User: The target is a hemerythrin-like domain-containing protein from Burkholderiales: MSASLFDLLHESHEIQRQLCRRLTAARASTAQREQVFLQLKVELEAHAAAEERFLYVPLLMTDPGLSSSRHALSEHHQIEELCEELSVSDKQGEAWLDTAKRLGEKVRHHLKEEERKFFKVAGRILDVDKKDMLGRRYQKDLVRMRKKYAADYQRVDVSSAGEVVAAPR

The starting design is an 83-residue minibinder: MRKKRKELLELIERIEKELRLLDEIEELFHEGVRAFINGKKITPKDRKFIQKLYEQYNEVDEEIDEEEEEEEIEELEEELEEE

This is the structural model for those sequences.
């Protein structure tokens, strides 16, 4: 039996939760937090792009799904703003860590809201065949977007820091 | 050997061009949907526009998949011909 759309979305959600915990771990060095943040930013942005295309766009095409879609897209934008703030902030300061904690809390709240509310709305709107098709499209798109954003952010790292982080395979 | 390498390079260049096209469709998608949804009712015309972008994305994505499979085959053939 193939994994459903919601099972696949949950897999990314668990990765995001793990990275958020690592981002603010007390023992992490500044370099480790930077590495974890880049991994988290890649996952957040890749997940949001694929989720918007293969969950929230289908939902916004329906009247019952519009409110959930609008809300989720707004939260994706707020998460993007926090990621941009972390990207340009002084990474050695306590202000950076405070913003990273706010990002983690916003992400956890957003994921919980999706799992408790928006996915249930989607489950009532989308039939089984559509969920299977959207799940396959989401998964393929997630893999592509991870590669794209990992490559984009490695170029920025090289130009500013001179250090290359090995891309995941 | 040189003919196979030129064909592989042309295929790679075509894939890269299509990936840039996919990025452009994604940016239109992101900007249009977000600017569109905020505070605005979605009309049948707007839904049709989003549907068209969705279909274009899928078409380009399928072309890339086919070409990436072809690339893998040609890379294997080139490796076998290095004697």
């Amino acid at each position: 039996m193939s994994a459903s759309l919601f099972d696949l979305l949950h897999e990314s959600h668990e990765i995001q939760r793990q990275l958020c915990r690592r981002l603010t771990a007390a023992r992490a060095s500044t370099a480790q937090r930077e590495q974890v943040f880049l991994q988290l930013k890649v996952e957040l942005e890749a997940h949001a792009a694929a989720e918007e295309r293969f969950l929230y766009v289908p939902l916004l095409m329906t009247d019952p799904g519009l409110s959930s879609s609008r809300h989720a897209l707004s939260e994706h934008h707020q998460i993007e703003e926090l990621c941009e703030e972390l990207s340009v902030s002084d990474k050695q300061g306590e202000a950076w860590l405070d913003t990273a904690k706010r990002l983690g809390e916003k992400v956890r709240h957003h994921l919980k809201e999706e799992e408790r509310k928006f996915f249930k709305v989607a489950g009532r709107i989308l039939d089984v065949d559509k969920k299977d098709m959207l799940g396959r499209r989401y998964q393929k798109d997630l893999v592509r977007m991870r590669k794209k954003y990992a490559a984009d952010y490695q170029r920025v790292d090289v130009s500013s820091a001179g250090e290359v982080v090995a891309a995941p395979r | 050997m040189r003919k196979k390498r030129k064909e592989l390079l042309e295929l790679i260049e075509r894939i890269e061009k299509e990936l840039r096209l996919l990025d452009e469709i994604e940016e239109l998608f992101h900007e249009g949907v977000r600017a569109f949804i905020n505070g605005k009712k979605i009309t049948p015309k707007d839904r049709k526009f989003i549907q068209k972008l969705y279909e274009q994305y899928n078409e380009v994505d399928e072309e890339i998949d086919e070409e990436e499979e072809e690339e893998e085959i040609e890379e294997l053939e080139e490796e076998l011909e290095e004697e």

What is the site like?

Advisor: It is a helical surface where hydrophobic target residues, including F54, V57, L60, M61 and L73, lie among charged ones such as E52, R53, E80, R137 and R144. The starting design has no reliable predicted placement on the target. All structures and outcomes here come from prediction, and none from a binding experiment.

User: What happens with I37W, R47K and E62D?

Advisor: This candidate ranks far higher and becomes the template, the design that further edits build on. It adopts a defined pose, with loop residue W37 against target L73 and H77. In binder helix 2, K47 rests on target M61 and D62 forms a salt bridge with target R137. No single edit can take the credit.

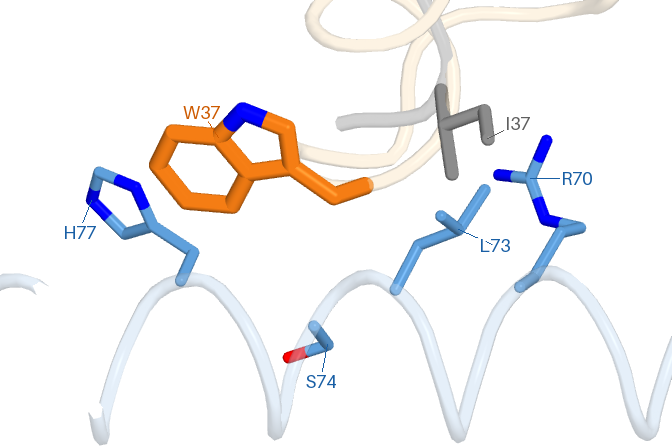
I37W near target R70, L73, S74 and H77, with the old binder overlaid on the new pose (old side chain gray, new orange, target blue). These views use one predicted model apiece and draw its polar contacts as dashes; the text follows the consensus of the predictions, so the two can differ.

User: And R34Y, F36R and N58M?

Advisor: The candidate underperforms badly in silico. In the template, helix 1 residue R34 grazes target H77, F36 grazes target L60 and R70, and helix 2 residue N58 lies against target R137. With all three changed, the pose becomes uncertain, leaving no new contacts to interpret.

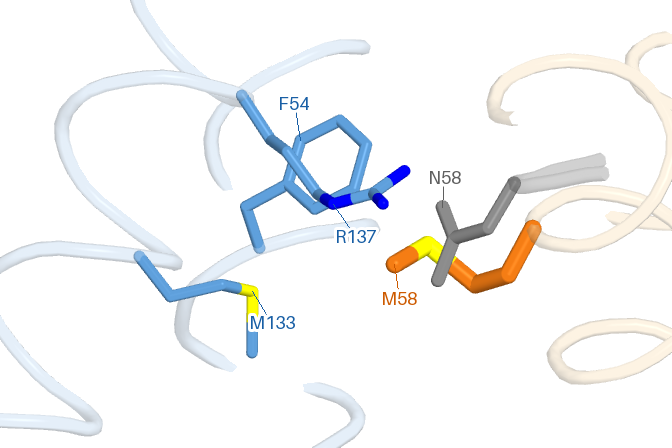
N58M beside target F54, M133 and R137.

User: What about E26G and H30K in helix 1?

Advisor: The pair ranks higher, and both join the template. H30 only brushes target E80, whereas the longer, positive K30 forms a salt bridge with it. G26 gives up glutamate's salt bridge to target R53 and packing on M145, but hydrogen-bonds to R53 through its backbone. Binder Y57 also gains a hydrogen bond to R53. Better charge pairing, extra room or both may explain the gain.

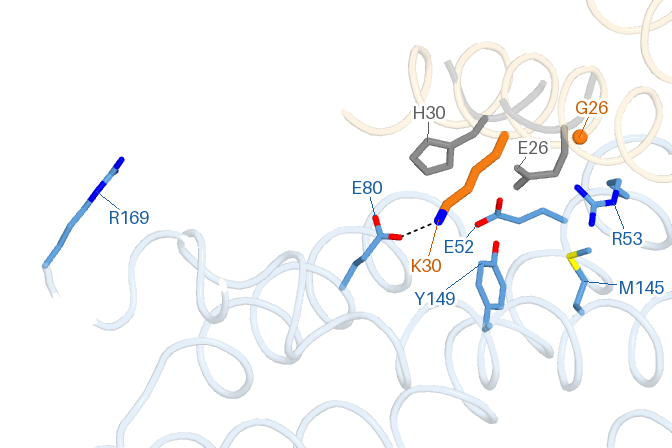
E26G and H30K with target E52, R53, E80, M145 and Y149.

User: How do F36I, G39M and D65L fare?

Advisor: They rank about level, so the template stays. I36 packs against target L60, M39 keeps the loop's backbone hydrogen bond to target R70, and L65 trades a salt bridge with target K140 for packing. Binder I42 loses target L60, so gains and losses may cancel.

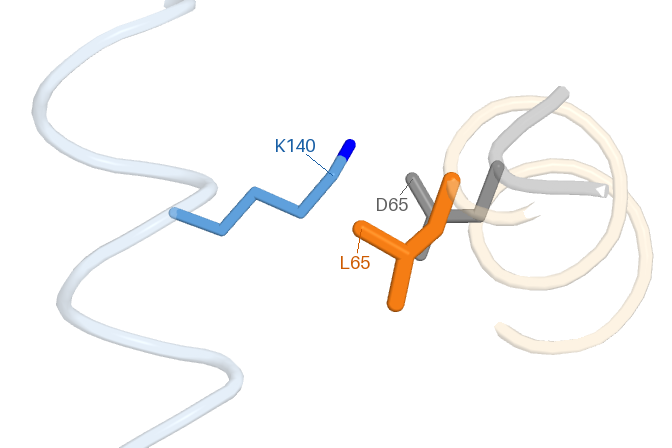
D65L beside target K140.

User: And E16D with L19E?

Advisor: The ranking hardly moves, and neither is kept. Both helix 1 positions lack lasting target contacts beforehand, and afterwards E19 merely grazes target R144, consistent with peripheral positions.

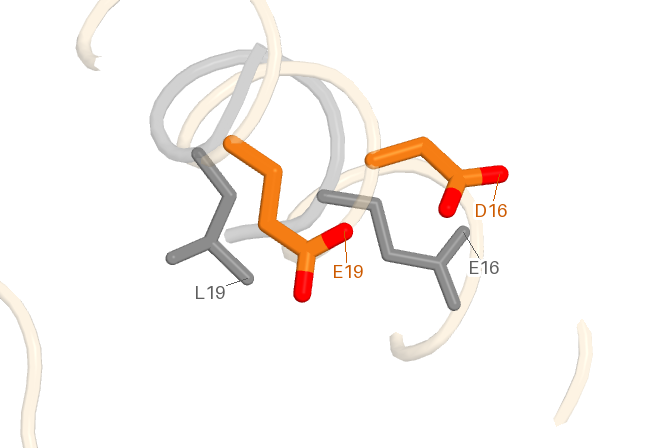
L19E and E16D, with no target residue near enough to show.

User: What do F36A and W37I do?

Advisor: This candidate roughly ties with the template and is set aside. A36 skims target R70, as F36 does. I37 loses tryptophan's contact with target H77 but keeps L73, adding packing and a backbone hydrogen bond to R70. Neither aromatic ring appears essential.

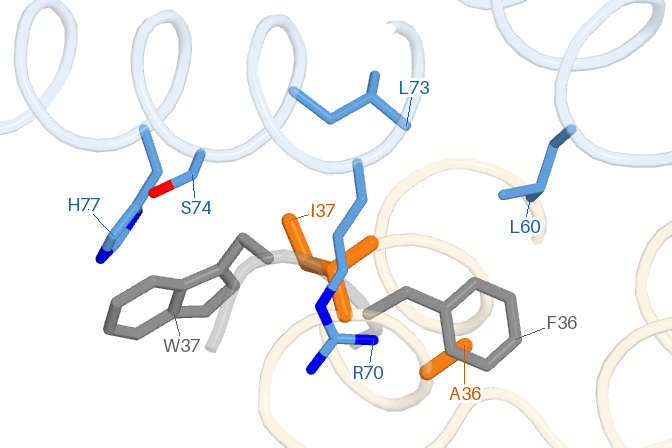
W37I and F36A among target L60, R70, L73, S74 and H77.

User: What about W37I with D61A?

Advisor: It outperforms the template in silico and replaces it. The restored isoleucine sits against target L73 and S74 rather than L73 and H77. In helix 2, A61 surrenders salt bridges to target R137 and K140 and only brushes R144, while binder D65 now pairs with that arginine. Binder I42 also reaches target L66, and K47 hydrogen-bonds to the backbone of target M61. The interface may settle better overall, though neither edit is tested alone.

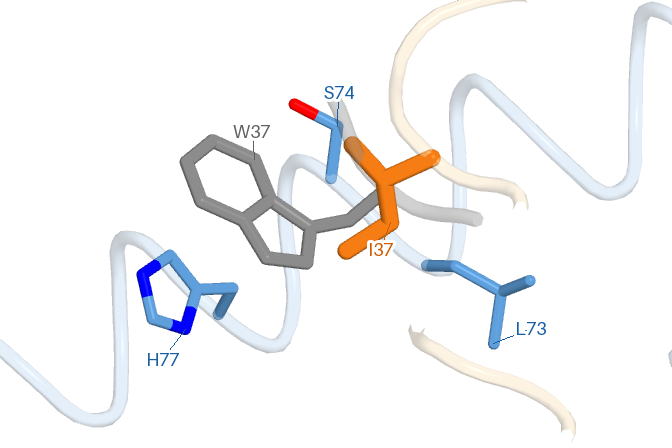
W37I beside target L73, S74 and H77.

User: And V60L with D65W, in helix 2?

Advisor: That ranks lower and is dropped. Binder position 60 makes no lasting contact either way. W65 still lies against target K140 but cannot form aspartate's salt bridge to R144, a plausible cost even though binder D23 and Y57 pick up that arginine.

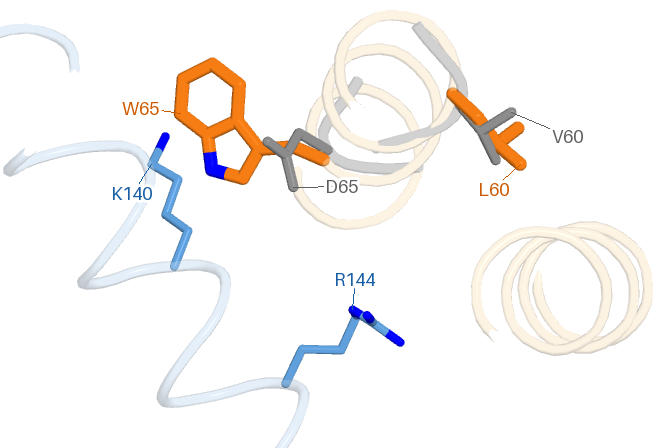
D65W and V60L with target K140 and R144.

User: What comes of I12S, L22E and F49E?

Advisor: They rank far lower. In helix 1, L22 rests on target R144, whereas E22 shifts to M145 and K148, and binder D23 loses that lysine. Binder positions 12 and 49 have no stable target contact before or after, though making them polar could disturb the binder's own fold.

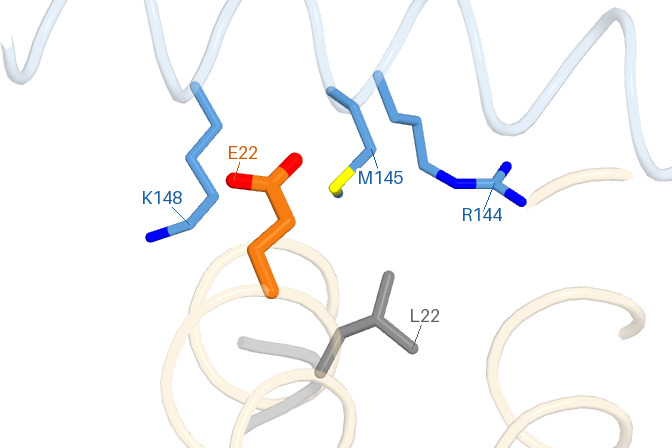
L22E near target R144, M145 and K148.

User: How about R20A, D65W and E68Y?

Advisor: In silico, this candidate underperforms by a wide margin. Binder positions 20 and 68 stay out of steady contact. W65 lies against target K140 and D141, without the R144 salt bridge. Further off, binder V33, R34 and I42 lose target V57, E52 and L60 respectively, suggesting a broader disturbance.

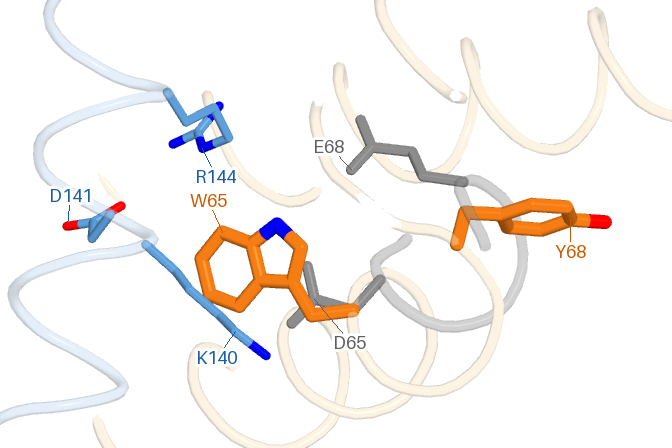
D65W and E68Y with target K140, D141 and R144.

User: And E16D with D65W?

Advisor: The result ranks lower than the template. Binder residue 16 remains uninvolved, while W65 exchanges the salt bridge to target R144 for packing on R137, alongside K140. Since E16D also appears in a neutral candidate, tryptophan is the likelier cause. Leucine is tolerated here in an earlier template, so bulk may matter as well as charge.

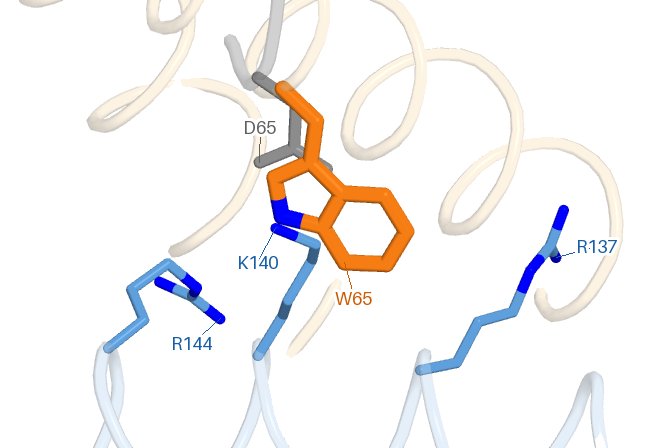
D65W among target R137, K140 and R144.

User: What happens with L22E and E72N?

Advisor: They rank much lower, and the binder no longer has a dependable pose. In the template, L22 leans on target R144, while helix 2 residue E72 has no regular partner. That points tentatively to L22E: leucine may suit the arginine's hydrocarbon stem better than an opposite charge does.

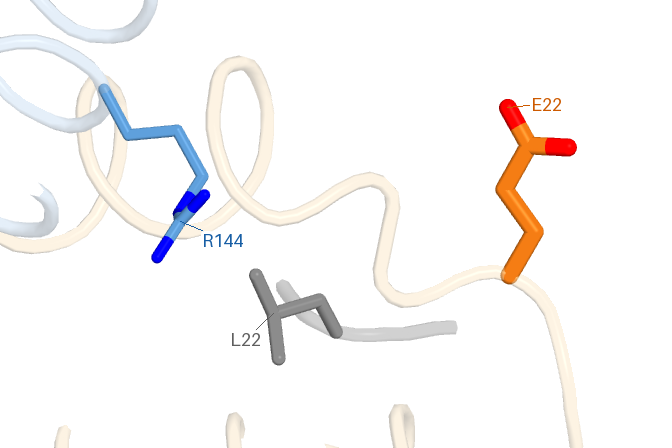
L22E beside target R144, with the candidate overlaid on the template's pose.

User: And G26L, E27A and F29M in helix 1?

Advisor: These underperform heavily in silico. Position 26 loses its light touch on target R53, and position 27 on target K148 and Y149. M29 keeps target V57 but lacks phenylalanine's contact with R53, and binder R34 loses both its salt bridges. Crowding at 26 or the missing ring could be shifting the helix.

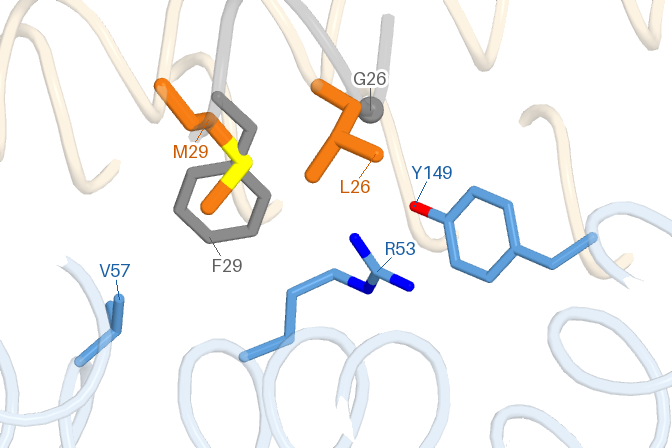
F29M and G26L with target R53, V57 and Y149.

User: What about R34E, I37P and K41E?

Advisor: The candidate ranks far lower. R34 bridges to target E52 and E80 and lies against H76, whereas E34, probably repelled by those acids, only skims H77. In the loop, P37 exchanges packing on target L73 and S74 for a glancing contact with R70, and E41 loses lysine's slight contact with that arginine. Any of these could contribute.

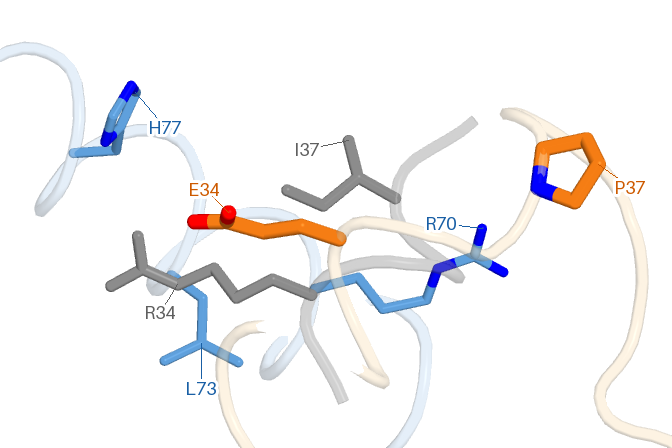
R34E and I37P near target R70, L73 and H77, with the old binder overlaid on the new pose.

User: And F36H with A61L?

Advisor: Together they rank much lower. H36 loses the backbone hydrogen bond to target R70, and binder K47 loses its bond to target M61. L61 brushes target F54 as well as R144. Histidine may be too polar where isoleucine and alanine are tolerated, or leucine too large, but the contacts do not settle it.

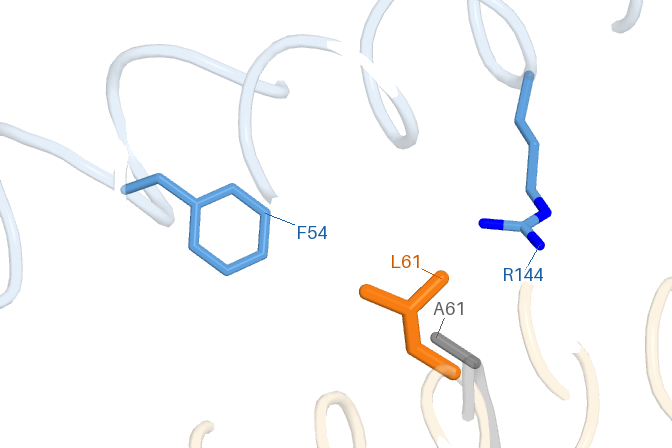
A61L beside target F54 and R144.

User: Which design is best overall?

Advisor: The template formed by W37I and D61A: MRKKRKELLELIERIEKELRLLDEIGELFKEGVRAFINGKKITPKDKKFIQKLYEQYNEVADEIDEEEEEEEIEELEEELEEE

It differs from the start by E26G, H30K, R47K, D61A and E62D, ranks far higher, and has a confidently predicted interface.

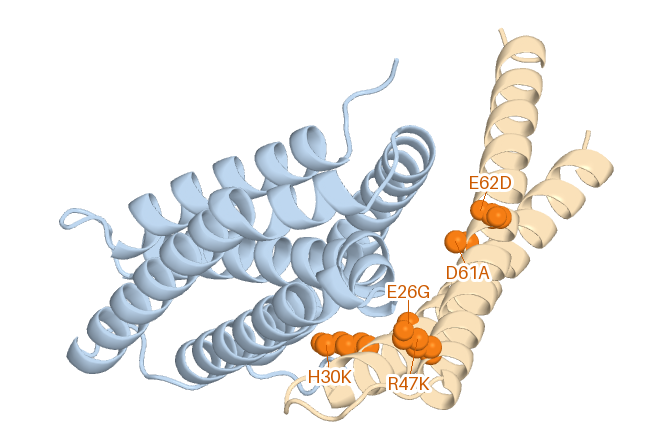
The final complex, with the target pale blue, the binder pale orange and side chains that differ from the start as orange spheres.

User: What does this target want from a binder?

Advisor: The predictions favor a hydrophobic center with matched charges around it. Binder F29, V33, I37, I42 and I50 cover target V57, L60, M61, L66 and L73. Aromatic Y54 and Y57 meet target F54, with Y57 also hydrogen-bonding to target R53 and D141. Positive K30 and R34 pair with target E80, R34 also with E52, and negative D62 and D65 pair with target R137 and R144. Binder backbone at 36 and 40 holds target R70, and K47 engages target M61.

Although grouped edits leave individual effects uncertain, the predictions also favor leucine at binder position 22, small residues at 26 and 61, and a nonpolar one at 36. They disfavor glutamate at 22 or 34, proline at 37 and tryptophan at 65.